Q: The target is an excisionase-family DNA binding domain protein from Streptomyces: MGSTQAAQNSRRPLATPDELAVYLGVSKATIYQWSSRGGGVPLIRVGRHLRARWTDVDAWLQQQVEQKTRA

The starting nanobody, numbered sequentially: QVQLVESGGGMVQPGGSLRLSCAASGFTFSNYFMSWVRRAPGKGPEWVSDITARGNTAYYADSVKGRFTISRDNAKNTLYLQMNSLKPEDTALYYCVKWDFSPAGADQSWGQGTQVTVSS

Backbone model:
Amino acid sequence: MGSTQAAQNSRRPLATPDELAVYLGVSKATIYQWSSRGGGVPLIRVGRHLRARWTDVDAWLQQQVEQKTRA
Amino acid sequence: QVQLVESGGGMVQPGGSLRLSCAASGFTFSNYFMSWVRRAPGKGPEWVSDITARGNTAYYADSVKGRFTISRDNAKNTLYLQMNSLKPEDTALYYCVKWDFSPAGADQSWGQGTQVTVSS
Repeated sequence: MGSTQAAQNSRRPLATPDELAVYLGVSKATIYQWSSRGGGVPLIRVGRHLRARWTDVDAWLQQQVEQKTRA
Repeated sequence: QVQLVESGGGMVQPGGSLRLSCAASGFTFSNYFMSWVRRAPGKGPEWVSDITARGNTAYYADSVKGRFTISRDNAKNTLYLQMNSLKPEDTALYYCVKWDFSPAGADQSWGQGTQVTVSS
């Protein structure tokens, strides 16, 4: 399976750590390090569960792009 | 060493289409989350679209949603951006971006960009 046309719709408001890890291509350990120390995608708690708002993920990626080009 | 080489830019009239390509080398392309970012004259960089390492999920800025389609061919180490219904505000230098995520945050590798010019 070399080429895949990506799905363009249907995104839930909140990402689980598993979903975020798969999306960004990182380990869940990295997601939990971001939660405990900061420095990564903004994370929130819903009850005892860790989540990310997909809109915050996008905003964070935009911010990283802006910071890289100014450096 | 990481290399990202964009191509496929050019001049086109409003309403036209272009397909951008990014040839990747020096890393295991299929392991990496990738983006297209654009920089219009006199403006800061604007994120355009992301695609997962597997190529199965993509996300788009509102300004291009429905008009642009990101894709990748992991067997050919190539990232694509199909741009339809082009508008003058799409005029920009378009960059292929490789992301490196770590516990410390994120870093990126950028290509040299390919120019897209949409003029009436």

A: Nothing here is measured in a lab: the structures are computed, and each outcome is judged from the predicted interface.

Q: Is Gln108Asp, in the binder's CDR3, harmful or helpful?

A: Harmful, by the prediction, so it is dropped. Aspartate forms a salt bridge with target Lys68, but glutamine's hydrogen bond to the target's Gln64 backbone disappears and the binder docks differently.

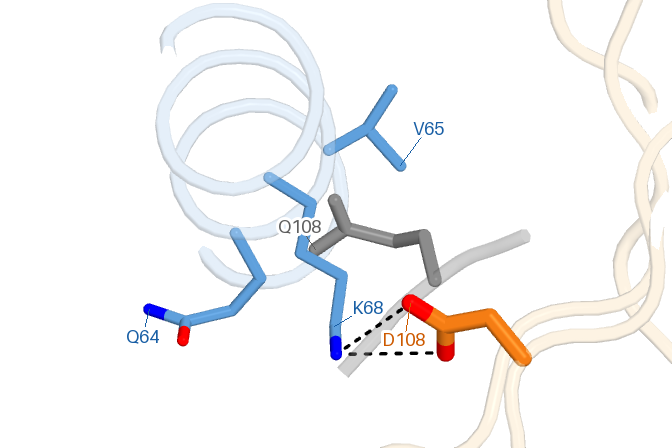
Gln108Asp, with the old side chain gray, the new one orange, and target Gln64, Val65 and Lys68 blue. Dashes in these pictures mark polar contacts in a single prediction; the description keeps to bonds found in a majority of the models.

Q: Does Gly55Thr in CDR2, with Asp107Glu in CDR3, hurt binding?

A: No, the pair is predicted to help, and this mutant becomes the parent sequence. Position 55 goes from grazing the target's N-terminus to grazing its Val22, while 107 loses its salt bridge to target Lys68. The pose shifts, taking binder Asp50 away from target Asp58. Relief of that repulsion may matter, though neither swap can be credited alone.

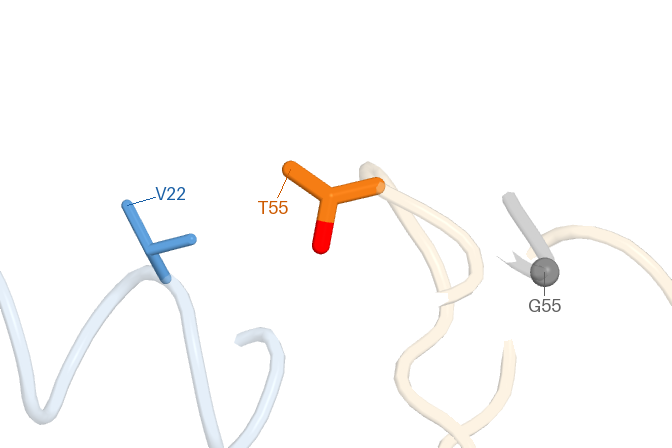
Gly55Thr near target Val22, with the old binder overlaid on the new pose.

Q: True or false: Thr57Ile in CDR2 makes a weaker binder.

A: False; predicted binding barely shifts, and the parent sequence stays. Threonine's contact with target Gln8 is lost, so it seems dispensable.

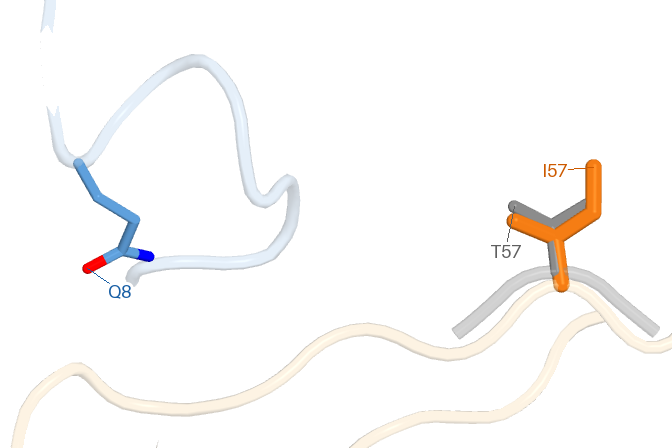
Thr57Ile beside target Gln8.

Q: Does Phe101Ile in CDR3 hold the target more firmly than the parent sequence does?

A: No, far less firmly in the prediction. Phenylalanine nestles among target Leu24, Val26, Trp34, Trp60 and Leu61. Isoleucine loses Trp60 and Leu61, and the binder shifts. It is probably too short to span this hydrophobic patch.

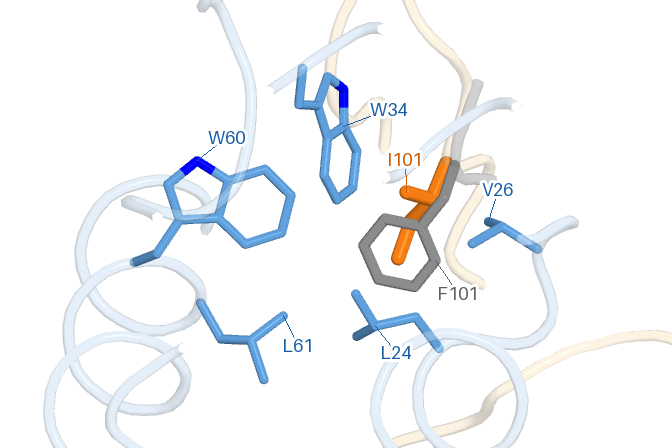
Phe101Ile among target Leu24, Val26, Trp34, Trp60 and Leu61.

Q: Is Gly105Ile in CDR3 harmful or helpful?

A: Very harmful, the prediction suggests. Glycine only brushes target Trp34 and Gly39, and the mutant cannot be placed reliably, so contacts offer no explanation. The loop may need glycine's small size or flexibility.

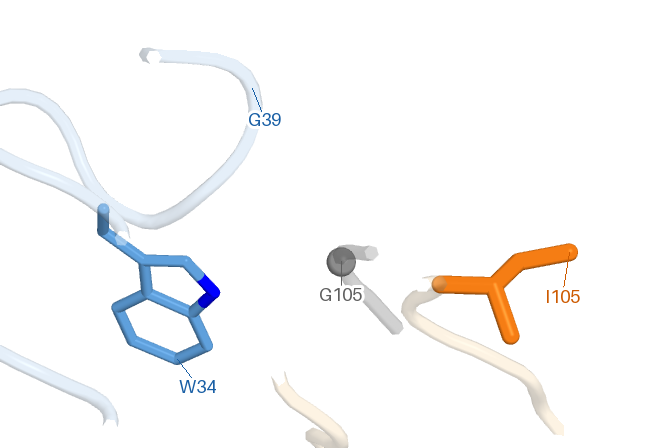
Gly105Ile near target Trp34 and Gly39.

Q: Does Tyr59Phe in CDR2, with Ser102Gln in CDR3, hurt binding?

A: Yes, it badly hurts predicted binding. Without its hydroxyl, the ring at 59 still rests on target Arg11 and Tyr23 but loses its hydrogen bond to Gln8. Binder position 102 keeps its backbone bond to target Trp34. Either swap could be responsible.

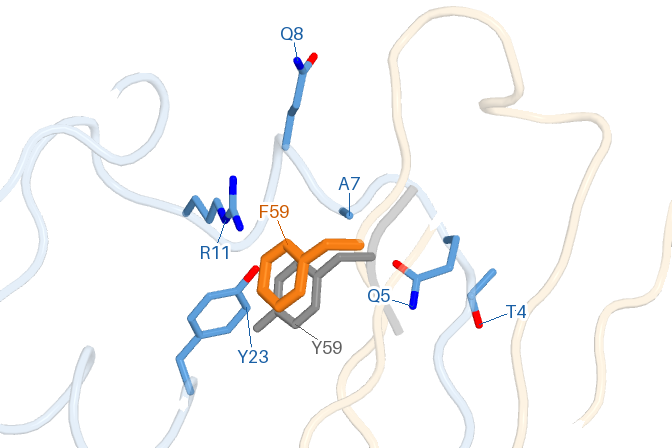
Tyr59Phe with target Gln8, Arg11 and Tyr23.

Q: True or false: Asp50Leu in CDR2, with Ser102Tyr, weakens the binder.

A: True, it is predicted to be much weaker. Leucine cannot make aspartate's hydrogen bond to target Tyr23 and meets Val65 instead, while position 102 keeps its backbone bond. The binder shifts, and its framework Pro45 leaves target Gln62, Val65 and Glu66.

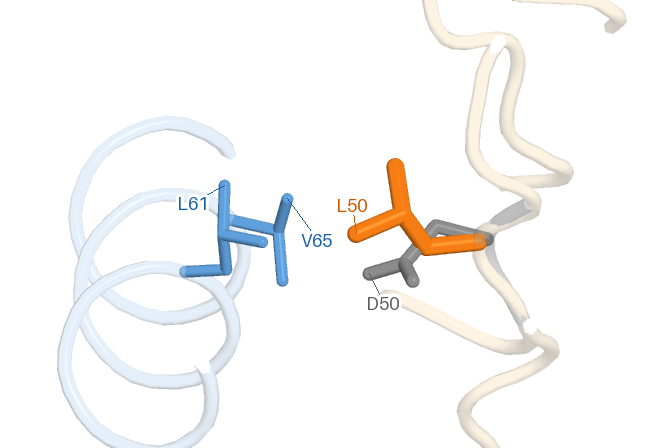
Asp50Leu near target Leu61 and Val65, with the old binder overlaid on the new pose.

Q: I'm curious whether Gln108Ser leaves the target bound more firmly.

A: No, less firmly, as modelled. Glutamine lies against target Gln64 and makes a backbone hydrogen bond to Lys68, whereas the shorter serine hardly reaches Lys68. Binder Glu107 gains a salt bridge to that lysine, apparently too little compensation.

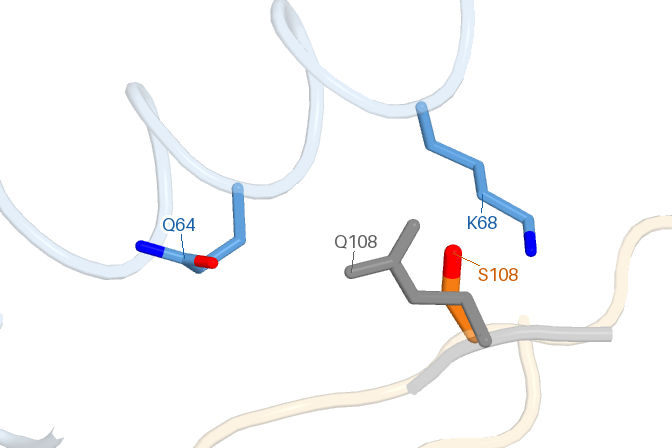
Gln108Ser beside target Gln64 and Lys68.

Q: Is Gln108Trp harmful or helpful?

A: Severely harmful, by the prediction. Tryptophan leaves target Gln64 to lie against Val65 and Lys68, and the binder's Trp110 loses touch with that lysine. The bulky ring may crowd its neighbour.

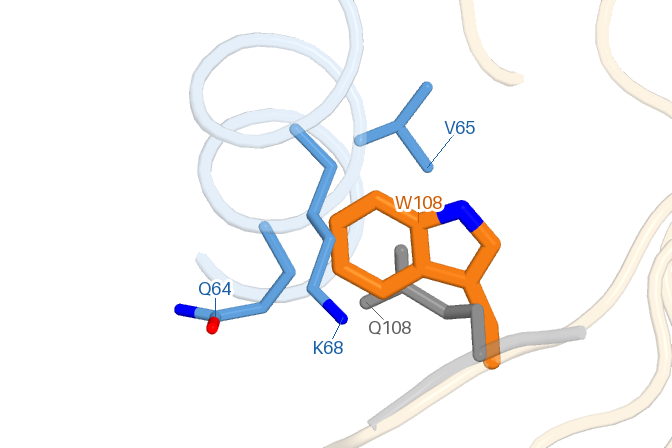
Gln108Trp beside target Gln64, Val65 and Lys68.

Q: Does Ala58Ser in CDR2, with Ser102Phe, hurt binding?

A: Yes, predicted binding falls sharply. Position 58 has no lasting target contact either way, and 102 keeps its backbone bond to target Trp34. The damage may be indirect: binder Pro45 loses target Gln62 and Glu66, and binder Asp50 stops packing against target Tyr23.

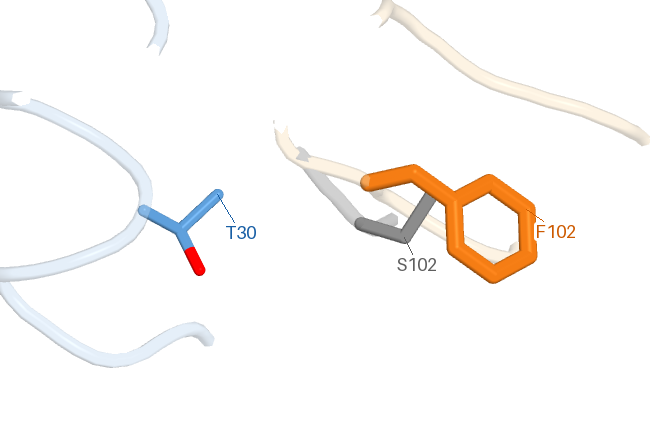
Ser102Phe near target Thr30.

Q: True or false: Arg54Lys in CDR2 makes a weaker binder.

A: False; computed binding hardly moves, and the swap is not kept. Arginine only skims target Val22, and lysine keeps the charge without any stable contact.

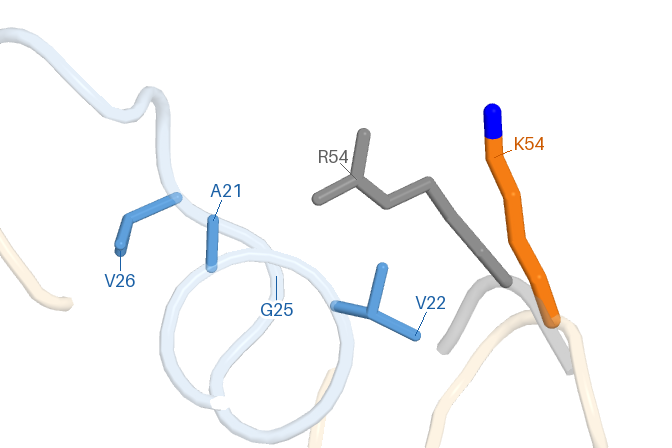
Arg54Lys near target Ala21, Val22, Gly25 and Val26.

Q: Do Thr52Gly and Tyr59Asn, both in CDR2, give a firmer hold?

A: No, the predicted hold is about as firm, so the parent sequence stands. Both positions give up packing against target Tyr23, and 59 also leaves target Gln8 and Arg11. New hydrogen bonds may compensate: binder Asn59 reaches target Asp58, and binder Ala53 pairs backbones with target Tyr23.

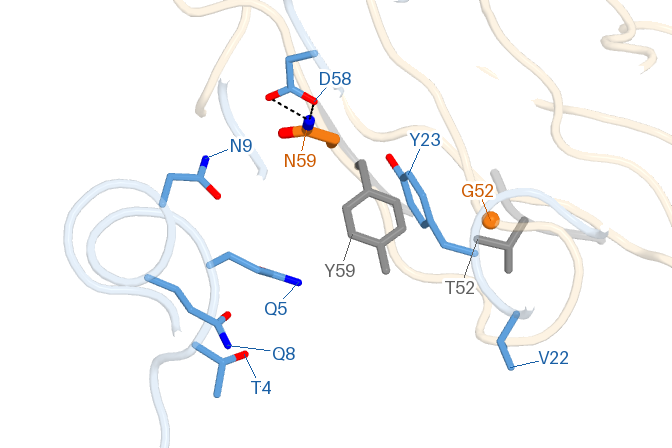
Thr52Gly and Tyr59Asn with target Gln8, Tyr23 and Asp58.

Q: Is Arg54Tyr harmful or helpful?

A: Neither, in the prediction, so arginine stays. A glancing contact with target Val22 becomes one with Gly25, again suggesting that this position contributes little.

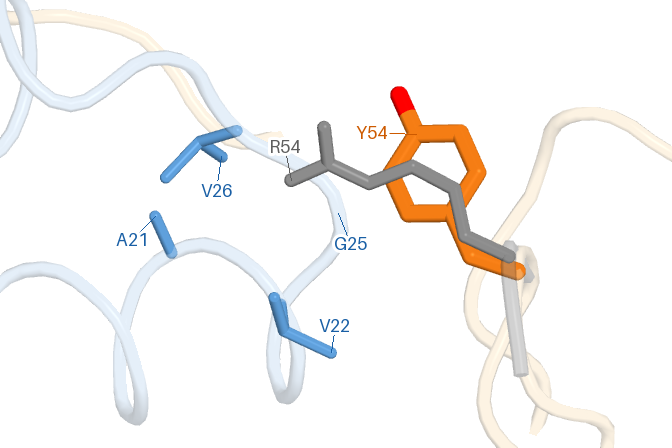
Arg54Tyr near target Val22 and Gly25.

Q: Does Tyr59Ser with Ser102Tyr hurt binding?

A: Yes, it is expected to. Serine at 59 hydrogen-bonds to target Tyr23 but gives up the ring's packing there and on Arg11, plus the bond to Gln8. Binder position 102 retains its backbone bond. Still, every mutant enlarging Ser102 fares worse, which suggests a size limit, although none changes it alone.

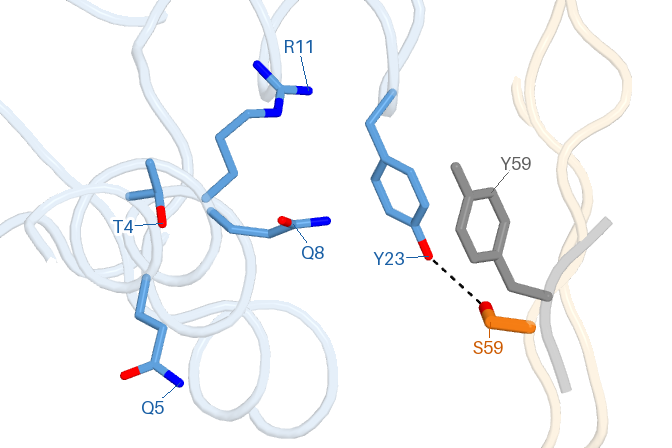
Tyr59Ser with target Gln8, Arg11 and Tyr23.

Q: True or false: Thr52Phe, with Ala106Gln in CDR3, weakens the binder.

A: True, it is modelled as weaker. Position 52 still meets target Tyr23, and 106 still meets target Trp60 and Gln64, even adding a hydrogen bond to the latter. These contacts don't explain the loss.

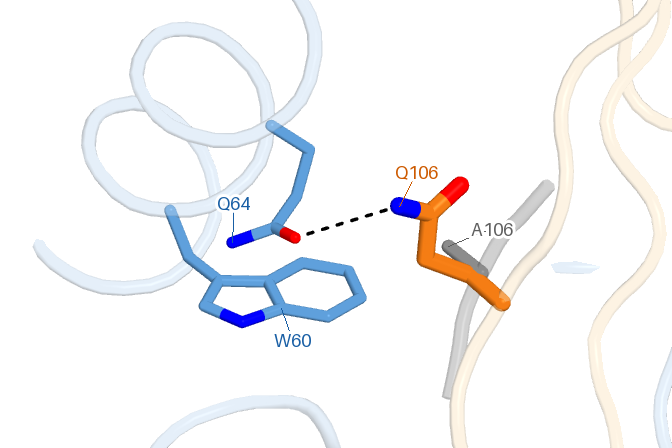
Ala106Gln beside target Trp60 and Gln64.

Q: I'm curious whether Asp50Arg holds the target more firmly than the parent sequence does.

A: Yes, more firmly in the prediction, and it is carried forward. Arginine keeps a hydrogen bond to target Tyr23, forms a salt bridge with Asp58 and leans on Leu61. A long, positive side chain plausibly suits a spot where the starting binder set one acid near another.

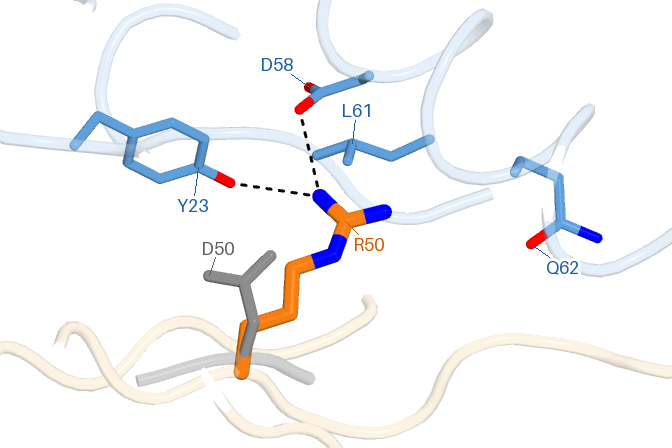
Asp50Arg with target Tyr23, Asp58 and Leu61.

Q: Is Phe33Asn in CDR1, with Tyr59Thr, harmful or helpful?

A: Very harmful, as computed. Position 33 trades aromatic packing on target Tyr23 and Leu24 for hydrogen bonds to the Leu24 and Gly25 backbone. Position 59 keeps target Tyr23 but loses Thr4 and Gln5. The binder shifts, its Arg50 salt bridge breaks and its Phe101 leaves target Leu24. The new polar bonds seem a poor exchange.

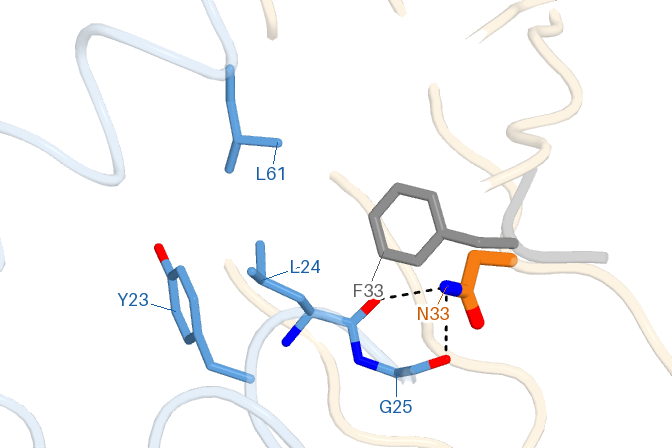
Phe33Asn with target Tyr23, Leu24, Gly25 and Leu61.

Q: Does Asn56Gly in CDR2 hurt binding?

A: No, predicted binding is essentially unchanged, and asparagine stays. Neither residue engages the target consistently.

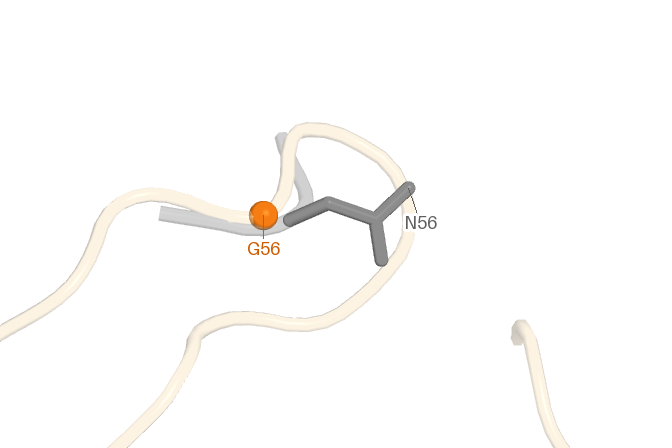
Asn56Gly, with no target residue close enough to draw.

Q: True or false: Gln108Val makes a weaker binder.

A: False, it is predicted to be stronger, and the swap is kept. Valine gives up target Gln64 and rests against Lys68. That lysine gains a backbone hydrogen bond from binder Ala106 and a salt bridge from Glu107, while binder Trp110 reaches target Thr69. A compact hydrophobic group may suit lysine's carbon chain better than polar aspartate and serine or bulky tryptophan, though those swaps sit in earlier parent sequences.

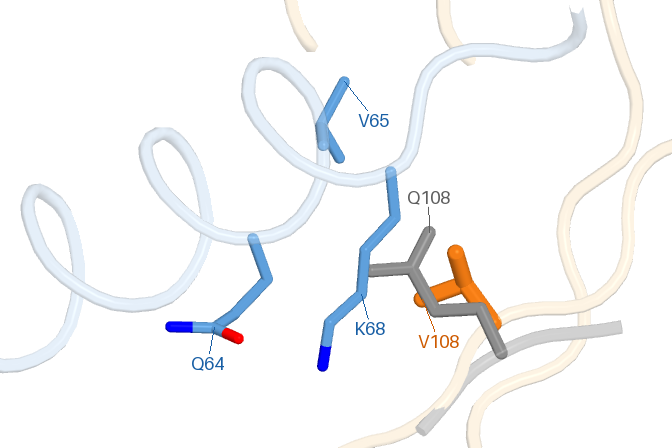
Gln108Val beside target Gln64, Val65 and Lys68.

Q: Which mutant is best overall?

A: The one carrying Asp50Arg, Gly55Thr, Asp107Glu and Gln108Val. It has a confidently modelled interface and is predicted to bind far better than the start: QVQLVESGGGMVQPGGSLRLSCAASGFTFSNYFMSWVRRAPGKGPEWVSRITARTNTAYYADSVKGRFTISRDNAKNTLYLQMNSLKPEDTALYYCVKWDFSPAGAEVSWGQGTQVTVSS

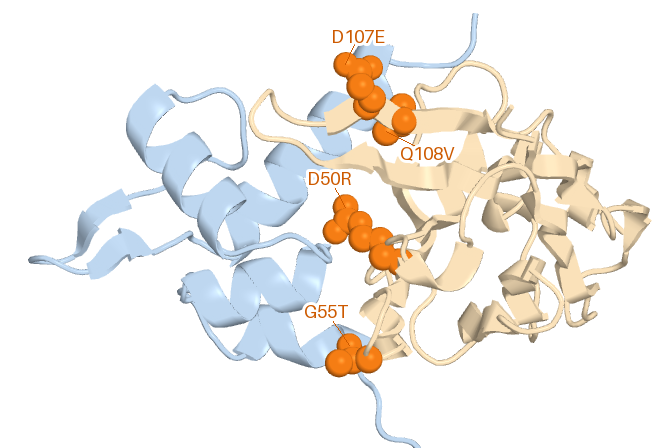
The final complex, with the target pale blue, the binder pale orange and changed side chains as orange spheres.

Q: What does this target want from a binder?

A: The predictions favor aromatic cover for its hydrophobic surface: binder Phe101 across target Leu24, Trp34, Trp60 and Leu61, with the binder's Phe33, Trp99 and Trp110 extending the contact. They also favor a long positive residue at binder 50, facing target Asp58, and a compact hydrophobic one at 108, against target Lys68. The binder's framework contributes too, through backbone bonds from Pro45 and Trp47 to target Gln62.

They argue against shrinking binder Phe101, enlarging Gly105 or putting aspartate, serine or tryptophan at 108. Less certainly, since these swaps come paired with others, they discourage enlarging Ser102 or making Phe33 polar. Binder positions 54, 56 and 57 appear tolerant, with no gain from the swaps tried.